# Side-chain swaps in an antibody against a Bacteroidota acyl carrier protein

The target is an acyl carrier protein from Bacteroidota.

Target sequence: MENFKKTFDKLLIDTLGISQEDIKFDVHFTNDLGADSLDLVELTIEFEKVFKITIPDKDVEQLQTIGDVESYLKKQVELCLKY

Starting antibody Fv: VH: EVKLQESGAELVKPGASVKLSCKASGYTFTDYRMDWVKQRPGQGLEWIGNIFSKDGETNYNEKFKNKATLTVDTSSSTAYMQLSSLTSDDSAVYYCARTSLQFDDDGLIEKTFWGQGTSVTVSS VL: DIVMTQSQKFMSTSVGDRVSITCKASQNVEDKVSWYQQKPGKSPKPLIYWASNRHTGVPDRFTGSRSGTDFTLTISNVQSEDLADYFCEQRYQGPPTFGAGTKLELK

In silico complex, binder last:
């Protein structure tokens, strides 16, 4: 899928105020980046807006690292393309 | 520029088979699925199935699984649909189509491209 | 299979009018509905994807909306080039299925 990673990284940078160097698969939003609950809500809203999806609260709770979110969003987009 | 060029019109006899082609250009053929759609006059559109160009994985509408066979040739960037045991009900225009997702300034968007269609006429 | 019902086979309109074409899904399809325009002898032209998003190059007088399983394509300020067949498609659940179409005609 074209431009997925570019868009994904830009959203993280713009929403959390981090640098490209901070974007790594294992990085934890709260433990490593110090994101608070408002940061996480804002990030979720921006991903829903840009990816044109709804992320259920139960799924949000399972998304603790940058890698978790990246994998989740790739899967959601791939499901839209099956048919 | 994405382009889907379908093969020419076919006039065939009942009971025969026909193989239609859809040559793709302007994109990486192996990255996408190709859909096939049937349109009979006055009966609207029916999805036949799709095929993933990289590995040949298919999804078929159950209605067509004993009628249509989808294949690809990655070296020529061409998708194929073979229709078997032709009857008058198979007389239709057949389209190939490709749907993809990409990101632009407005977020995730869909791009959809259709071939020009191939007319198949089954007559005795 | 999910049935997409377009209850109006024909709709008459005049240039400058507003017309709404409806499509009802037989079960929940979320927002996974597309709208297409087709003129005689031509392939379908994509108009709307995911209920309300316009495809690139589609004029803003075409809008899509959803209320539950009811989907609507609205054409404001109808132009003569808008006279065509219109049909919906769901891609929520396989197989994808299409409505039978609505032909927009000039009065």
């Amino acid at each position: 899928m074209e431009n997925f990673k570019k868009t994904f990284d830009k959203l993280l940078i713009d929403t959390l105020g981090i640098s490209q160097e901070d974007i790594k698969f294992d990085v934890h939003f709260t433990n490593d980046l110090g994101a608070d609950s408002l940061d996480l809500v804002e990030l979720t809203i921006e991903f829903e807006k840009v990816f044109k999806i709804t992320i259920p609260d139960k799924d949000v709770e399972q998304l603790q690292t940058i890698g978790d979110v990246e994998s989740y969003l790739k899967k959601q987009v791939e499901l839209c393309l099956k048919y | 520029e994405v382009k889907l060029q379908e093969s020419g019109a076919e006039l065939v006899k009942p009971g025969a088979s026909v193989k239609l082609s859809c040559k793709a250009s302007g994109y990486t053929f192996t990255d996408y699925r190709m859909d096939w759609v049937k349109q009979r006059p006055g009966q609207g559109l029916e999805w036949i199935g799709n095929i993933f160009s990289k590995d040949g994985e298919t999804n078929y509408n159950e209605k067509f699984k004993n009628k249509a066979t989808l294949t690809v040739d990655t070296s020529s960037s061409t998708a194929y649909m073979q229709l078997s045991s032709l009857t008058s009900d198979d007389s239709a225009v057949y389209y190939c189509a490709r749907t993809s997702l990409q990101f632009d300034d407005d977020g995730l968007i869909e791009k959809t491209f259709w071939g020009q269609g191939t007319s198949v006429t089954v007559s005795s | 299979d999910i049935v997409m019902t377009q209850s109006q086979k024909f709709m008459s309109t005049s240039v400058g009018d507003r017309v709404s074409i409806t499509c009802k899904a037989s079960q929940n399809v979320e927002d996974k509905v597309s709208w297409y325009q087709q003129k005689p002898g031509k392939s379908p032209k994509p108009l709307i994807y995911w209920a309300s998003n316009r495809h690139t190059g589609v004029p803003d007088r075409f809008t899509g909306s959803r209320s539950g399983t009811d989907f609507t394509l609205t054409i404001s300020n109808v132009q003569s080039e808008d006279l065509a067949d219109y049909f919906c498609e769901q891609r929520y659940q396989g197989p994808p299925t299409f409505g039978a179409g609505t032909k927009l005609e000039l009065k």

Every structure and outcome here is computed, and none has been confirmed by experiment.

## H:T99I/H:Q102D

The mutant H:T99I/H:Q102D gives a predicted gain and becomes the running best. (H: and L: mark the heavy and light chains, each numbered sequentially; target residues have no prefix.)

Both swaps lie in CDR-H3. H:Q102 only grazes E2, whereas the shorter, charged H:D102 hydrogen-bonds to N3. H:I99 brushes L81, as the threonine does. Elsewhere, H:R33 gains hydrogen bonds to the backbone of L81 and Y83 and rests against Y83, while H:N50 loses its bond to the K82 backbone. The new bonds plausibly help, but neither swap can be credited alone.

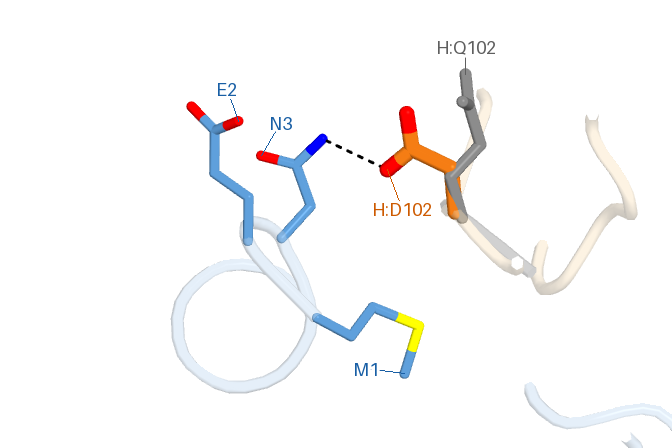
H:Q102D near M1, E2 and N3, with the old side chain gray, the new one orange and target residues blue. Throughout, dashed lines are the polar contacts of just the one model drawn; only those that persist from model to model count as bonds in the text.

## H:L108N

H:L108N causes a large predicted loss and is dropped. This CDR-H3 leucine lies against F51 and V77, while its backbone hydrogen-bonds to K52 and the backbone of V50. With asparagine, the antibody cannot be placed reliably on the target. Asparagine is similar in size but polar, so it probably suits this hydrophobic patch poorly.

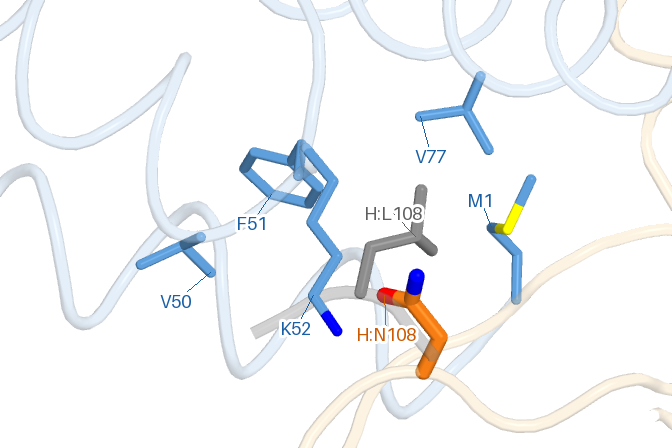
H:L108N beside target residues V50, F51, K52 and V77.

## H:R33S/L:W50G

With H:R33S/L:W50G, the modelled interaction gets much weaker, and the running best stands. H:R33 in CDR-H1 holds the backbone of L81 and Y83, and L:W50 in CDR-L2 covers K52 and C80. The mutant has no dependable binding arrangement. Serine and glycine are presumably too small to replace those contacts, though their shares of the damage are unknown.

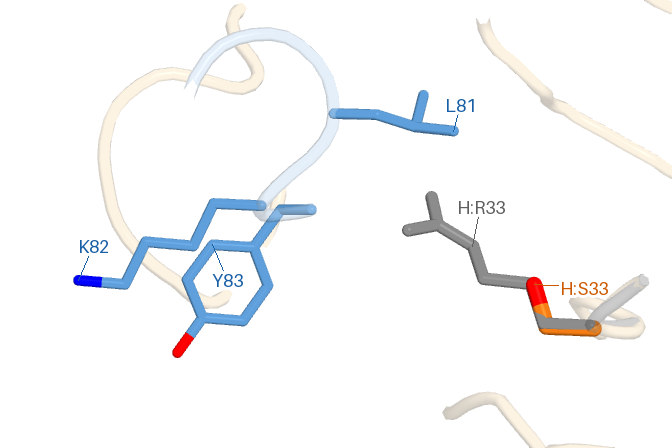
H:R33S laid onto the earlier design's pose, near L81, K82 and Y83.

## L:R91N

L:R91N is a poorer predicted binder and is not kept. In CDR-L3, the arginine both hydrogen-bonds to the backbone of Y83 and packs against that residue. Asparagine keeps the bond but loses the packing, which may explain the loss in this setting.

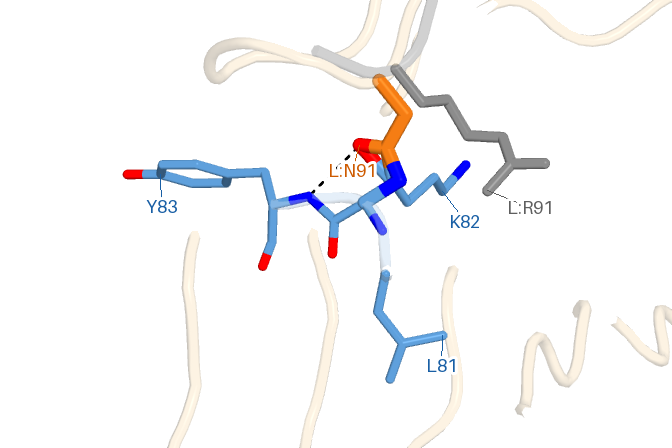
L:R91N with target residues L81, K82 and Y83.

## H:M34F

The modelled interaction gets stronger with H:M34F, which joins the running best. Neither side chain at this CDR-H1 position makes steady contact with the target. However, H:N50 regains its bond to the K82 backbone, and H:F52 settles against L81 and K82. The effect seems indirect: the bulkier ring may adjust how the neighboring loops sit.

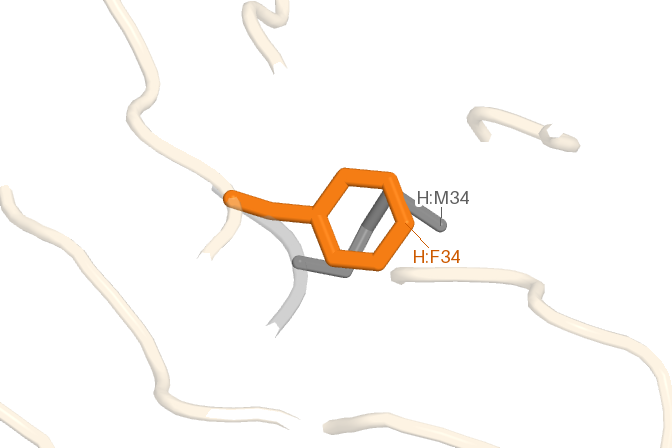
H:M34F, with no target residue close enough to be drawn.

## H:F103M

H:F103M brings a predicted loss, so phenylalanine stays. Its ring, in CDR-H3, nestles among M1, N3, F4, T7, V50 and F51. Methionine no longer reaches F4 or V50, and the contact of H:L101 with M1 and the bond from H:D102 to N3 also disappear. A flexible hydrophobic chain apparently fills this site less well than a broad ring.

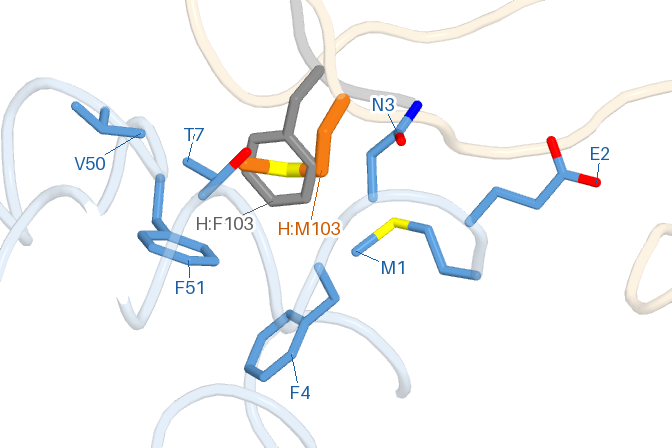
H:F103M among target residues M1, N3, F4, T7, V50 and F51.

## L:D31N/L:R91N

L:D31N/L:R91N leaves predicted binding about the same and is not carried forward. Position L:31, in CDR-L1, has no steady target contact before or after. This time L:N91 keeps both the backbone bond and the packing at Y83. That fits the idea that the packing matters more than which residue supplies it, although the contacts do not show how L:D31N might preserve it.

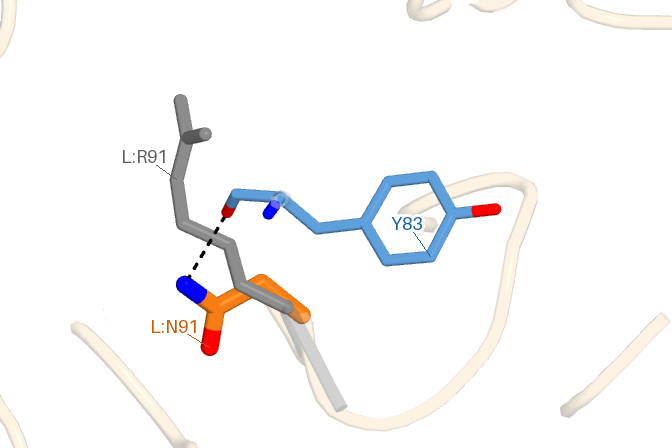
L:R91N next to target residue Y83.

## L:E30G

Predicted binding is essentially unchanged by L:E30G, and the running best stays. Neither glutamate nor glycine at this CDR-L1 position steadily touches the target, so removing the charge appears to cost little.

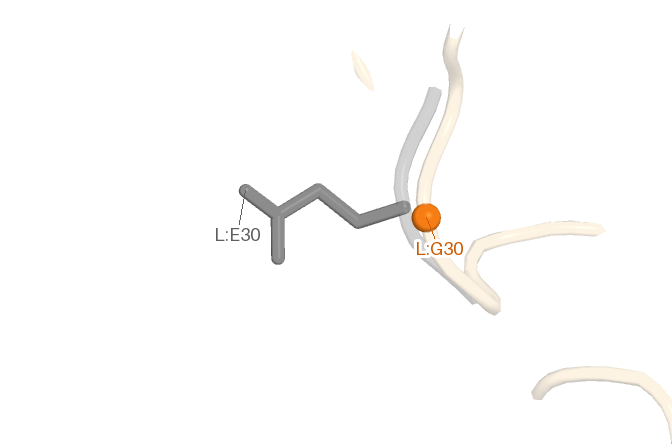
L:E30G, with no target residue near enough to show.

## H:S100R/H:L108F

H:S100R/H:L108F is a far poorer predicted binder and is discarded. In CDR-H3, H:S100 only skims L81, while H:L108 sits against F51 and makes backbone bonds with V50 and K52. No reliable pose emerges for the mutant. Both swaps add bulk and could crowd the loop, but either might be responsible.

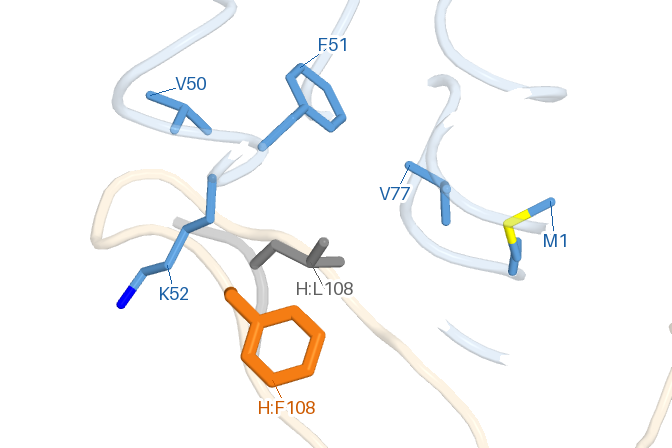
H:L108F near target residues V50, F51, K52 and V77.

## H:F29S/H:F52L/L:R91N/L:Q93E

H:F29S/H:F52L/L:R91N/L:Q93E is a better predicted binder, and all four swaps enter the running best. H:F29S removes a faint CDR-H1 contact with E2. In CDR-H2, H:F52 leans on L81 and K82, whereas leucine merely grazes K82. L:N91 keeps the bond and packing at Y83, and its CDR-L3 neighbor L:E93 brushes Y83 as glutamine does.

New salt bridges appear at unchanged residues, joining H:K54 to E78 and H:E57 to K82. The smaller H:L52 may let these charges approach their partners, but no swap's contribution is isolated here.

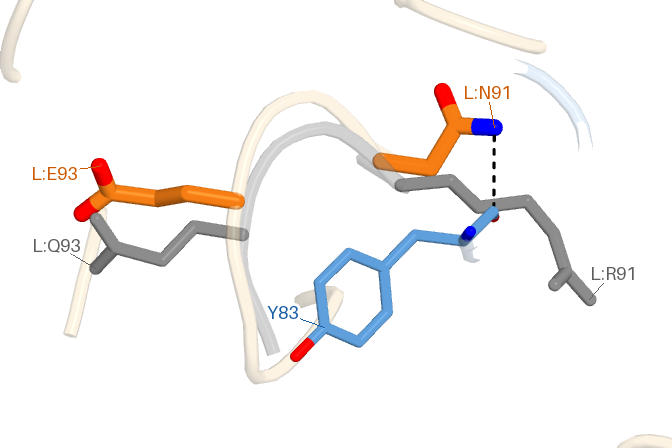
L:R91N and L:Q93E beside target residue Y83.

## H:K54H/L:N91R

With H:K54H/L:N91R, the modelled interaction holds about level, and neither swap is adopted. Histidine, shorter than lysine and mostly uncharged, gives up the salt bridge to E78. Arginine at L:91 engages Y83 just as asparagine does. Either that bridge contributes little or the two swaps offset each other.

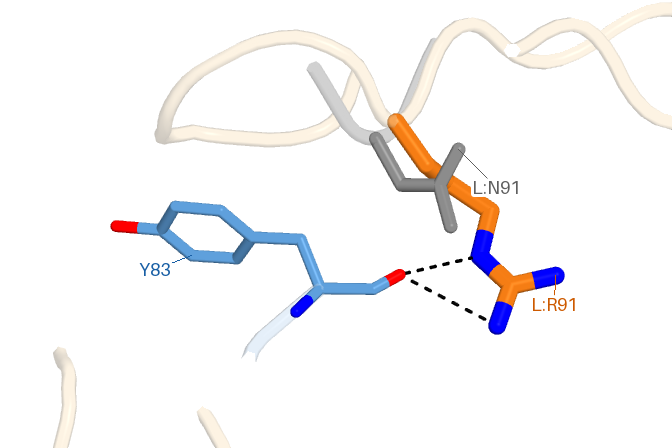
L:N91R alongside target residue Y83.

## H:F103V

A large predicted loss follows H:F103V, which is rejected. Phenylalanine spans M1, N3, F4, T7 and F51, while valine packs only against T7 and F51 and adds a backbone hydrogen bond to T7. H:L108 also loses its bond to K52.

Fresh contacts form between H:K54 and E78, H:N59 and K82, and H:D102 and the E2 backbone, but they do not compensate. The short, branched valine probably leaves much of the site empty.

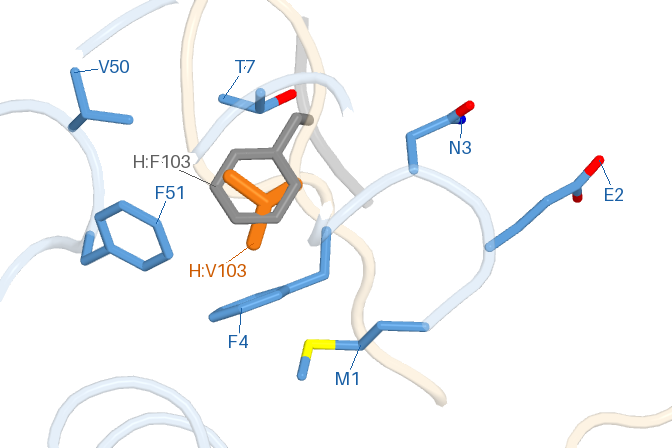
H:F103V amid target residues M1, N3, F4, T7 and F51.

## H:S29K

H:S29K makes no clear difference to predicted binding, so serine remains. Serine has no steady contact, and lysine only just reaches E2. Their charges are opposite, but such a glancing approach seems to add little.

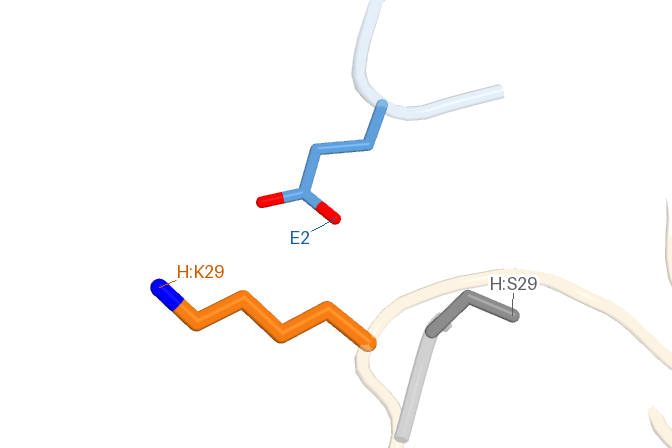
H:S29K with target residue E2.

## H:F103N/H:G107F

The modelled interaction gets far weaker with H:F103N/H:G107F, leaving the running best in place. H:F103 bridges the target's N-terminal residues and F51, and H:G107, also in CDR-H3, lightly touches V50 and K52. The mutant's placement is too uncertain to read contacts from. Asparagine likely forfeits hydrophobic packing, and a ring in place of glycine may distort the loop, but the effects cannot be separated.

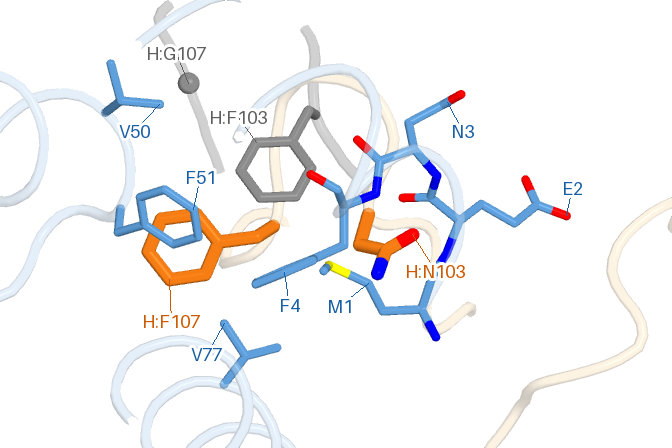
H:F103N/H:G107F laid onto the earlier design's pose, near M1, N3, F4, V50 and F51.

## H:L52I/H:D102E/H:F103D/H:L108F

H:L52I/H:D102E/H:F103D/H:L108F produces a large predicted loss and is set aside. Beforehand, H:L52 grazes K82, H:D102 bonds to N3, and H:F103 and H:L108 both press against F51. Afterward, no trustworthy pose is found. A charge in the largely hydrophobic site of H:F103 is a plausible cause, though the other swaps may contribute.

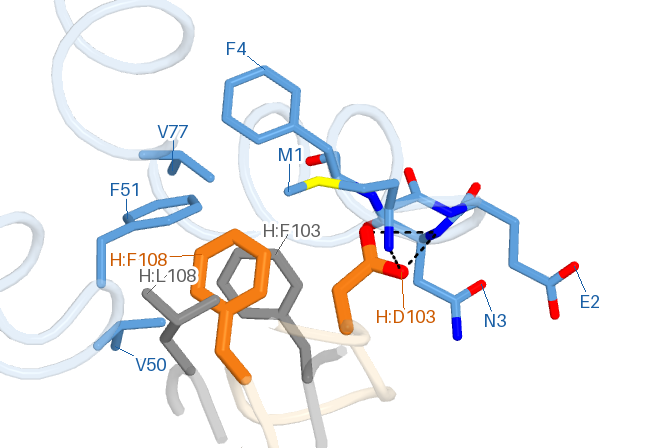
H:F103D and H:L108F with target residues M1, N3, F4, V50, F51 and V77.

## The final design and what the target wants

The overall best carries H:F29S/H:M34F/H:F52L/H:T99I/H:Q102D/L:R91N/L:Q93E. It is a far better predicted binder than the start, with a confidently modelled interface.

Final sequence: VH: EVKLQESGAELVKPGASVKLSCKASGYTSTDYRFDWVKQRPGQGLEWIGNILSKDGETNYNEKFKNKATLTVDTSSSTAYMQLSSLTSDDSAVYYCARISLDFDDDGLIEKTFWGQGTSVTVSS VL: DIVMTQSQKFMSTSVGDRVSITCKASQNVEDKVSWYQQKPGKSPKPLIYWASNRHTGVPDRFTGSRSGTDFTLTISNVQSEDLADYFCEQNYEGPPTFGAGTKLELK

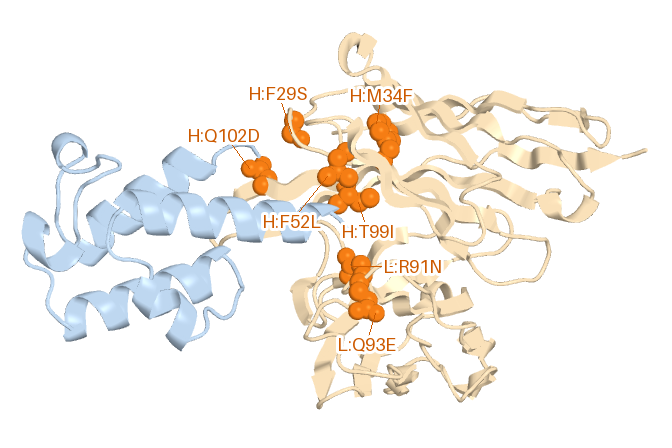
The final complex, with the target pale blue, the antibody pale orange and side chains that differ from the start as orange spheres.

The predictions favor a hydrophobic CDR-H3 anchor around F51. Phenylalanine suits H:103, where it also reaches M1, N3, F4 and T7, and leucine suits H:108, whose backbone bonds to V50 and K52. Alongside them, H:L101 covers V77, C80 and L81, and H:D102 bonds to N3.

At the target's C-terminus, the favored design combines backbone hydrogen bonds from H:R33, H:N50 and L:N91 with packing around Y83, including from H:W47 and L:P96. Arginine or asparagine can serve at L:91, apparently provided that its packing survives. L:W50 lies against K52, and complementary CDR-H2 charges meet E78 and K82, although the E78 bridge may be dispensable. Phenylalanine is preferred at H:34 despite making no steady contact.

The predictions argue against smaller or polar residues at H:103 and against a polar one at H:108. They also disfavor shrinking H:R33 and L:W50 together, or enlarging H:S100 and H:L108 together. Charge changes at the periphery, as at L:30 and H:29, do little.